# Designing a small binder for a BolA family regulator

The site on this bacterial BolA family transcriptional regulator poses a mixed chemical problem. A helical face displays nonpolar and aromatic side chains, while the neighbouring strands and loops offer hydroxyl groups, positive charges and exposed backbone. A binder must cover the nonpolar surface while replacing the hydrogen bonds that any buried polar groups would otherwise make with water.

Target sequence: MNANDIKSILTSVFNPSQIEVVDDSGRHKRHKEAKTHGGGHYSVRIVSEMFAGKTLIERHQMIYQALVMPRPEIHALSIVARIEKEI

Starting binder, 94 residues: MSRPEKLARFIVLMLSHGGPPSEGISPAELEEARRRVPPEVREAVKELVRKKLPDPERQRAAIEFFYYLIYEVFGDNERALEELRRALRRLAAQ

Predicted structure:
């Protein structure tokens, strides 16, 4: 599972007006014989009207459920979930 | 399972994945939550976060986020907050 997979899942579930998924693991790709690192670090910024009326805890729970957390492919996950009114 | 126990377990889950950022919450809201959450609950949060996250910068962001989260969920509900404090302390001891 990579940033594009995360983006695809969250797009399918939340039909967002804006979504950005950033993977911070890119520099490690240059290691010749480096061990495969564990799951990556991902930052998610998502704007979806499905979060309307949802508290911060509820929005986090909704995203965790959509991604079926915990997952070995995701070592760290930072989430900012908003609606259009809040941006 | 009680609502405070459920929240404590979700806090641990978020910490196991690098902890949350405090971005997207205004500085004023973060400061108000810090002031409104009881000192004993704040200490239980700090102990748990320090145990689970090695990076001081991530620790600070997660602590602020959890104060806001706790205030959002329970406000000034003293009974729920005491139950939460106990749950956080138990999970930190594990």
């Amino acid at each position: 599972m990579n940033a594009n997979d995360i983006k695809s899942i969250l797009t399918s579930v939340f039909n967002p007006s804006q979504i950005e998924v950033v993977d911070d693991s890119g520099r490690h790709k240059r290691h010749k014989e480096a061990k495969t690192h564990g799951g990556g670090h991902y930052s998610v910024r998502i704007v979806s009207e499905m979060f309307a009326g949802k508290t911060l805890i509820e929005r986090h729970q909704m995203i965790y459920q959509a991604l079926v957390m915990p997952r070995p492919e995701i070592h760290a996950l930072s989430i900012v979930a908003r609606i259009e009114k809040e941006i | 399972m009680s609502r405070p126990e459920k929240l404590a377990r979700f806090i641990v889950l978020m910490l196991s994945h690098g902890g949350p950022p405090s971005e997207g919450i205004s500085p004023a809201e973060l400061e108000e939550a810090r002031r409104r959450v009881p000192p004993e609950v704040r200490e239980a949060v700090k102990e748990l976060v320090r145990k689970k996250l090695p990076d001081p910068e991530r620790q600070r962001a997660a602590i602020e986020f959890f104060y806001y989260l706790i205030y959002e969920v329970f406000g000034d509900n003293e009974r729920a907050l005491e139950e939460l404090r106990r749950a956080l302390r138990r999970l930190a001891a594990q």

All structures and effects on binding here are computed rather than measured.

In the starting model, the binder's first and fourth helices lie against the target's Leu56, Ile57, His60, Gln61 and Tyr64. A binder loop runs past the target's Met69 and Pro70 to its strands. Each candidate is made from, and compared with, the working design, meaning the best one so far. Changes always refer to binder positions.

## 1. H17L and V73R

Together, H17L and V73R are predicted to destabilize the complex. In the binder's loop, His17 touches target Met69, Pro70 and Ile74 and forms a backbone hydrogen bond with Leu77. Val73, in helix 4, rests on target Ile57. Removing a polar ring or placing a charge beside isoleucine could each be costly, but the candidate has no reliable bound model.

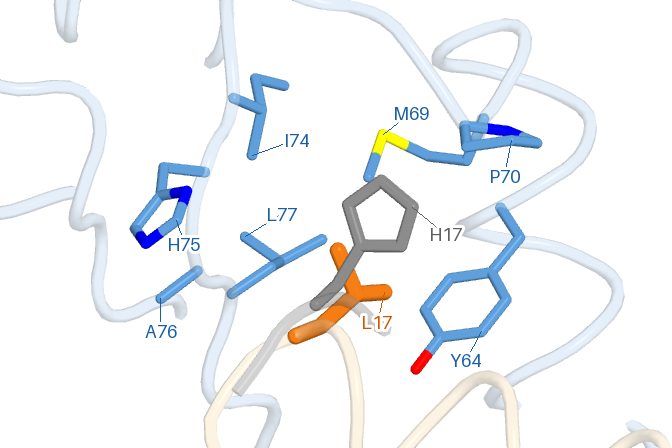
H17L near target Met69, Pro70, Ile74 and Leu77, with the old side chain gray, the new one orange and target residues blue. Throughout, dashed lines are the polar contacts of just the one model drawn; a bond that most other predictions lack is treated as absent in the text.

## 2. F10W and L13Q

F10W with L13Q likely makes a much looser binder. In helix 1, Phe10 spans target Ile57, His60, Gln61 and Tyr64, while Leu13 covers target Tyr64 and Pro70. Tryptophan may crowd the first site, and glutamine may be too polar for the second. The candidate's placement is too uncertain to tell.

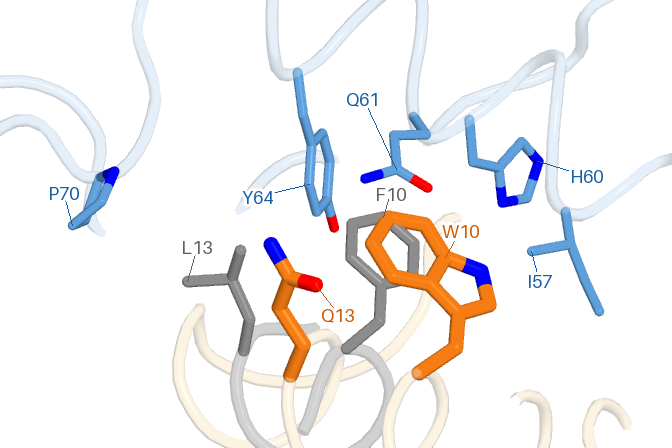
F10W and L13Q beside target Ile57, His60, Gln61, Tyr64 and Pro70.

## 3. L13Y and L69R

Predicted affinity decreases sharply following L13Y and L69R. Tyrosine adds bulk where binder Leu13 meets target Tyr64 and Pro70. Arginine brings a charge into helix 4, where Leu69 lies on target Leu56 and Ile57. No dependable arrangement emerges, and either change could be responsible.

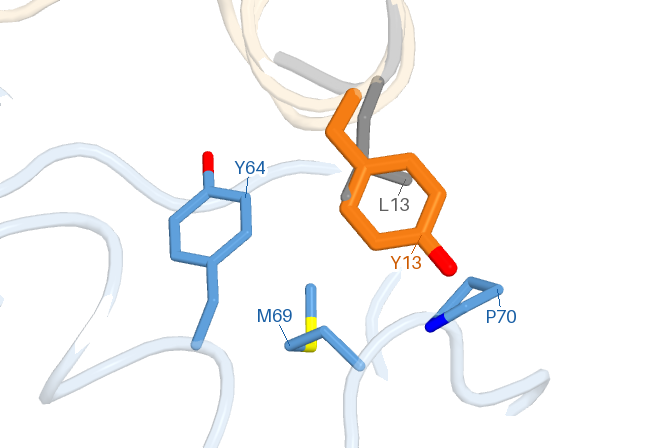
L13Y beside target Tyr64, Met69 and Pro70.

## 4. E72K

The E72K candidate is expected to bind far more weakly than the working design. Glu72, in helix 4, touches target Thr55 and Leu56 and hydrogen bonds to the backbone of Leu56 and Ile57. These two begin a helix, where free backbone NH groups welcome a carboxylate. Lysine cannot accept such bonds, which may explain why its complex is poorly defined.

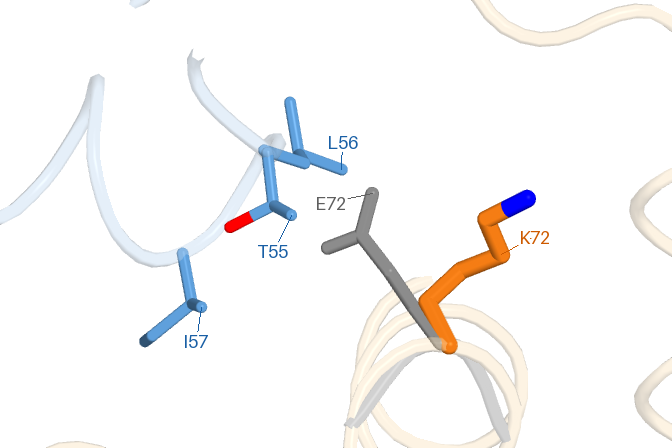
E72K, laid onto the earlier design's pose, beside target Thr55, Leu56 and Ile57.

## 5. E23R

With E23R, predicted binding deteriorates severely. The binder's loop residue Glu23 forms a salt bridge with target Arg45 and lies against Val80. Although the candidate cannot be positioned with confidence, reversing the charge presumably turns attraction into repulsion.

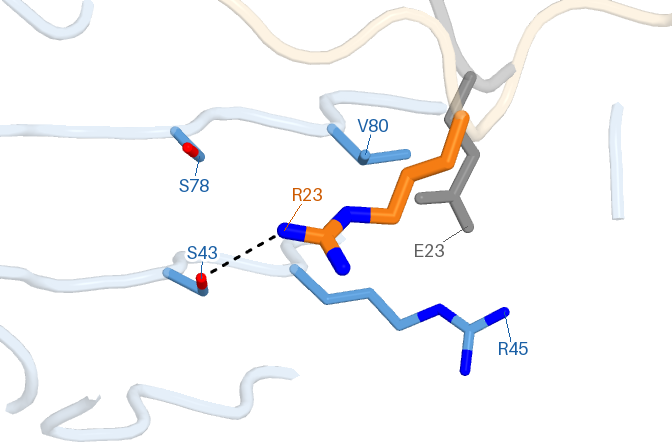
E23R near target Arg45, Ser78 and Val80.

## 6. F10L and G18F

F10L combined with G18F destabilizes the modelled complex. Leucine offers less surface than binder Phe10 to the target's helical face. Phenylalanine adds bulk and restricts the loop at Gly18, which only grazes target His75 and Ala76. The binding geometry is unresolved, and the two effects cannot be separated.

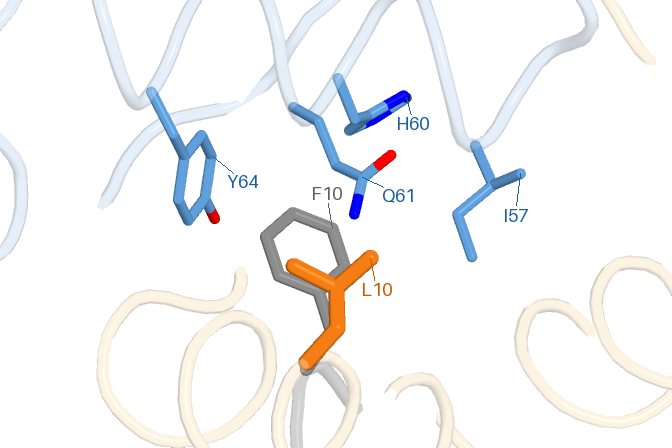
F10L beside target Ile57, His60, Gln61 and Tyr64.

## 7. F10Y and H17M

F10Y and H17M are predicted to loosen binding considerably. Tyrosine adds a hydroxyl to the binder's closely surrounded Phe10 ring, possibly without a partner for it. Methionine replaces the His17 ring beside target Met69 and Pro70 with a flexible chain. Lacking a trustworthy structure, both explanations remain conjecture.

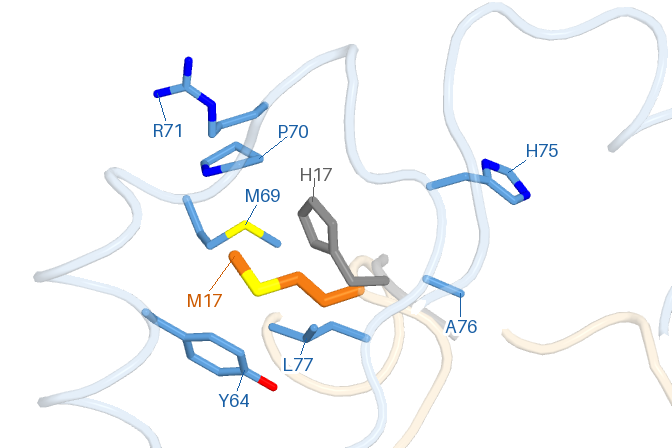
H17M near target Tyr64, Met69, Pro70 and Leu77.

## 8. E23V and R58L

Following E23V and R58L, computed affinity falls steeply, and no convincing complex is found. Valine cannot keep the salt bridge from binder Glu23 to target Arg45, whereas Arg58, in helix 4, merely brushes target His41. The lost charge pair is the likelier cause, in keeping with E23R, though this candidate does not isolate it.

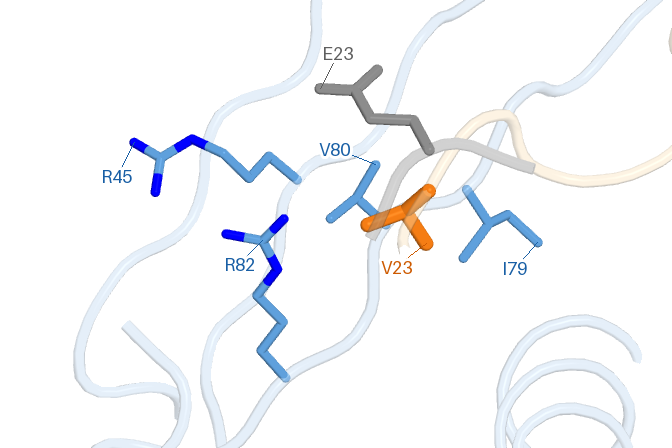
E23V beside target Arg45, Val80 and Arg82.

## 9. H17W and E72S

The candidate carrying H17W and E72S is predicted to bind much more weakly. Tryptophan enlarges the binder ring beside target Met69 and Pro70, while serine is probably too short to reach the target backbone as Glu72 does. Both ends of the interface are altered, and the new contacts are uncertain.

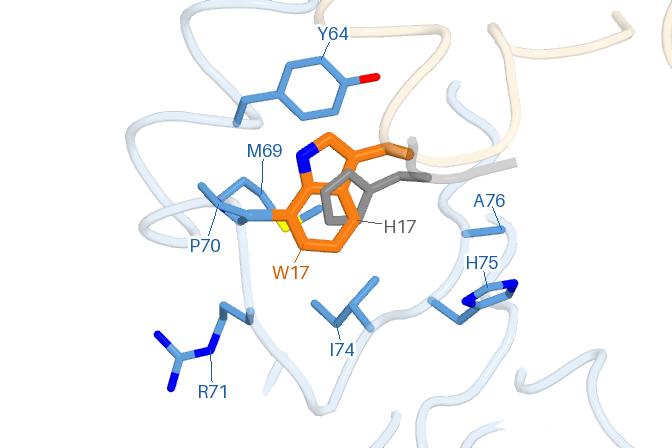
H17W near target Met69, Pro70, Arg71 and Ile74.

## 10. P21N

With P21N, predicted binding improves greatly. Pro21, in the binder's loop, only rests against Ser78 on a target strand, whereas asparagine hydrogen bonds to it. Binder His17 also gains contact with target Arg71 and hydrogen bonds to the backbone of Arg71 and Ile74, although binder Ile25 leaves target Leu56.

The amide plausibly suits the serine's polarity, and removing proline's rigid ring may let the loop settle differently. This candidate becomes the working design.

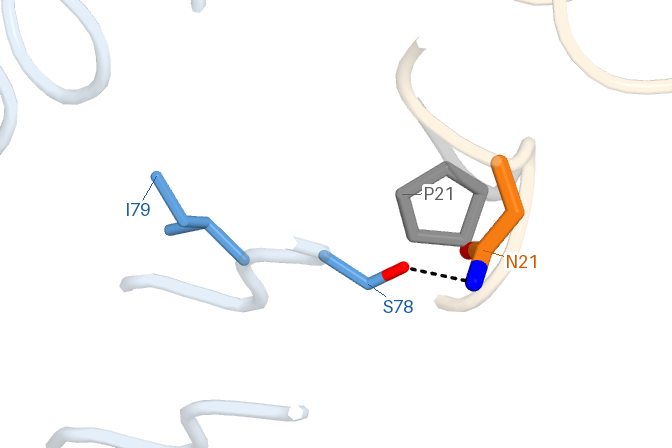
P21N beside target Ser78 and Ile79.

## 11. F65W

F65W is predicted to destabilize the complex markedly. In helix 4, tryptophan touches target Leu56 and His60, just as phenylalanine does. Binder Met14 gains contact with target His60 and binder Glu23 packs against target Arg45, but His17 loses its newly acquired contacts. The larger ring may shift the binder, though these contacts alone do not account for so large a loss.

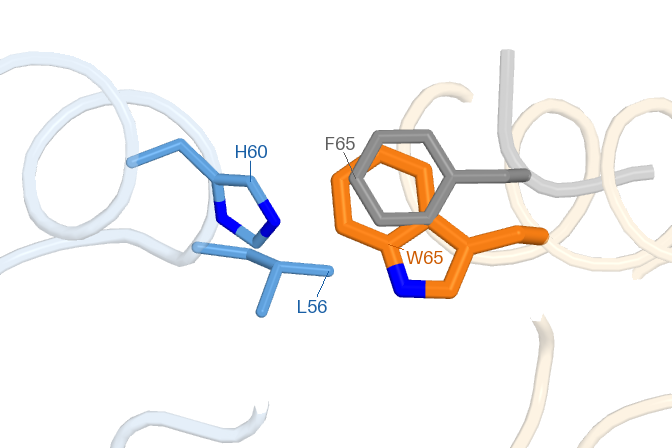
F65W beside target Leu56 and His60.

## 12. E72P

E72P likely makes a far looser binder, with no well-defined position on the target. Proline removes the carboxylate that meets the backbone of target Leu56 and Ile57, and it may also distort the binder's fourth helix.

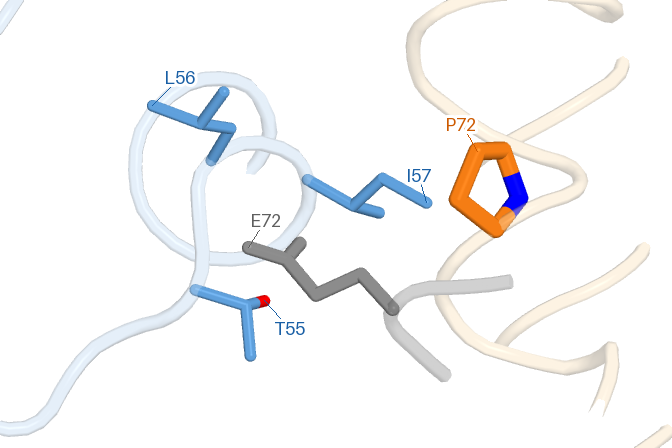
E72P near target Thr55, Leu56 and Ile57.

## 13. L69R

Predicted affinity drops heavily following L69R. Tested alone, this change is enough to leave the bound arrangement in doubt. Binder Leu69 faces target Leu56 and Ile57, a nonpolar patch that probably cannot accommodate a long, charged side chain.

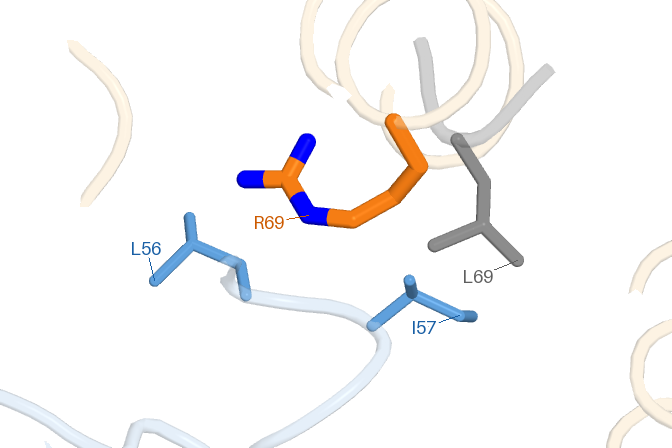
L69R beside target Leu56 and Ile57.

## 14. R58Q and E72G

The candidate with R58Q and E72G is expected to bind far more weakly. Neither arginine nor glutamine at binder position 58 makes a lasting contact. Glycine gives up Glu72's packing and hydrogen bonds around target Thr55, Leu56 and Ile57, and binder His17 loses its bond to target Arg71. The missing glutamate is the probable cause, consistent with the other replacements there.

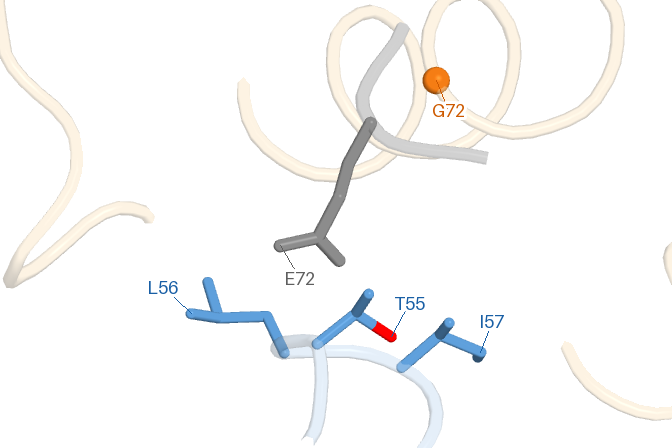
E72G near target Thr55, Leu56 and Ile57.

## 15. S22T and L69A

With S22T and L69A, computed binding improves. Loop position 22 has no persistent target contact as serine or threonine. Ala69 keeps leucine's contact with target Ile57 but no longer reaches Leu56. Binder Ile25 returns to target Leu56 and binder Met14 gains target His60, while His17 loses its contact with target Arg71 and its bonds to the Arg71 and Ile74 backbone.

Unlike arginine, alanine stays nonpolar, and its small size may let the surfaces settle together, but neither change can be credited alone. Both are carried into the working design.

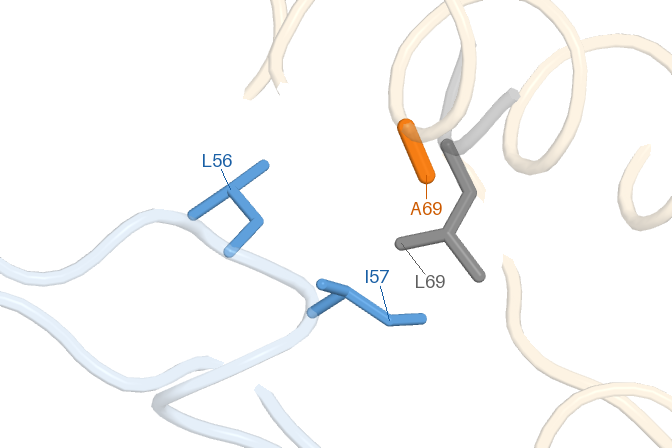
L69A beside target Leu56 and Ile57.

## 16. M14F and G24D

M14F with G24D strongly destabilizes the predicted complex. In helix 1, Met14 touches target Ile57, His60 and Tyr64, and phenylalanine keeps only the last two. In the loop, Gly24 scarcely reaches target Arg82, whereas aspartate packs against it and forms a salt bridge. Binder Glu23 also pairs with that arginine, and binder Phe65 gains target Ile57.

Added contacts evidently do not guarantee a better prediction. The rigid ring may fit poorly, or the loop may need glycine's flexibility.

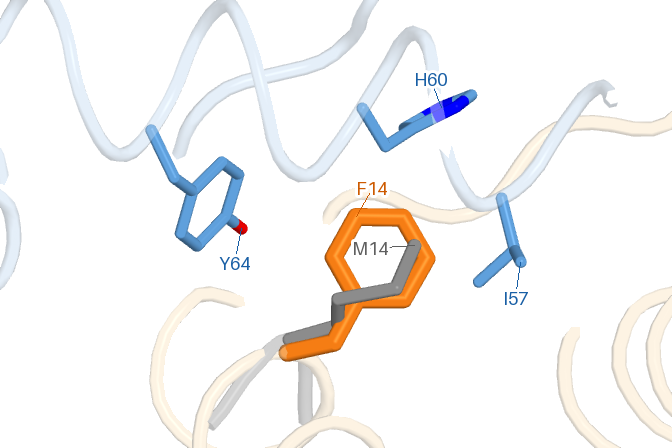
M14F beside target Ile57, His60 and Tyr64.

## 17. P27E

P27E likely leaves the binder neither tighter nor looser. Neither proline nor glutamate at this position in helix 2 holds a contact with the target, so the added charge presumably faces solvent. The change is not retained.

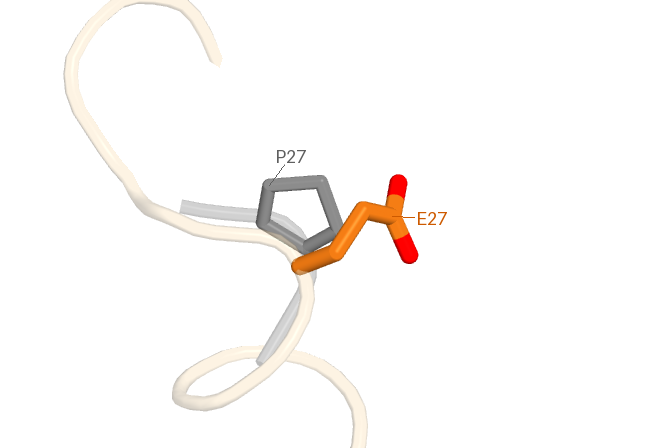
P27E, with no target residue close enough to be drawn.

## 18. H17W

Predicted affinity decreases greatly following H17W. Tryptophan keeps histidine's contacts with target Met69 and Pro70 and adds Tyr64. However, the backbone hydrogen bond to target Leu77 disappears, and binder Leu13 loses target Pro70. The bulky ring seems to push the loop away from the target's strand.

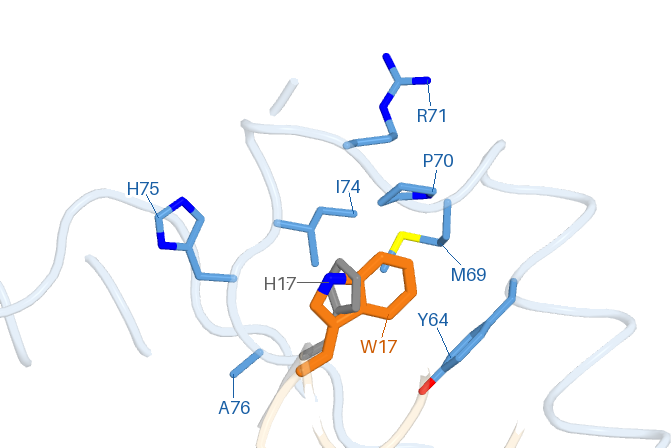
H17W near target Tyr64, Met69, Pro70 and Ile74.

## The resulting design

The best design is candidate 15, which carries P21N, S22T and L69A. It is predicted to bind far better than the starting binder, with a confidently modelled interface.

Final sequence: MSRPEKLARFIVLMLSHGGPNTEGISPAELEEARRRVPPEVREAVKELVRKKLPDPERQRAAIEFFYYAIYEVFGDNERALEELRRALRRLAAQ

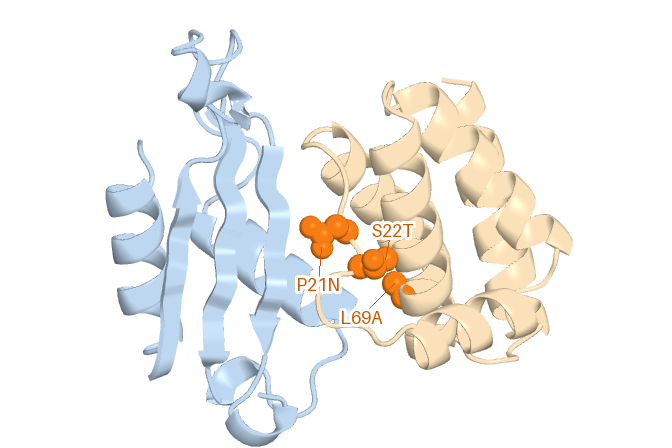
The whole final complex, with the target pale blue, the binder pale orange and side chains that differ from the start as orange spheres.

## What this target wants from a binder

The predictions favor nonpolar cover of moderate size over the target's helical face. Binder Phe10, Leu13 and Met14 together cover target Ile57, His60, Gln61, Tyr64 and Pro70. Every candidate altering them fares worse, though always with a second change present. Binder Ile25, Phe65 and Tyr68 surround target Leu56, while binder Leu7 and Ala69 meet target Ile57. Position 69 accepts leucine or alanine, and the results argue against arginine there and tryptophan at 65.

Around this core, the predictions favor specific polar partners. Binder Glu72 supplies an acceptor for the backbone at target Leu56, and Glu23 supplies a negative charge for target Arg45. Asn21 hydrogen bonds to target Ser78 and gives the largest predicted gain. His17 fits against target Met69 and Pro70 while its backbone pairs with Leu77.

The changes to avoid are removing or reversing either glutamate's charge, enlarging the rings at binder positions 17 and 65, and placing charge against the nonpolar patch. An extra contact appears worthwhile only when the rest of the interface still fits.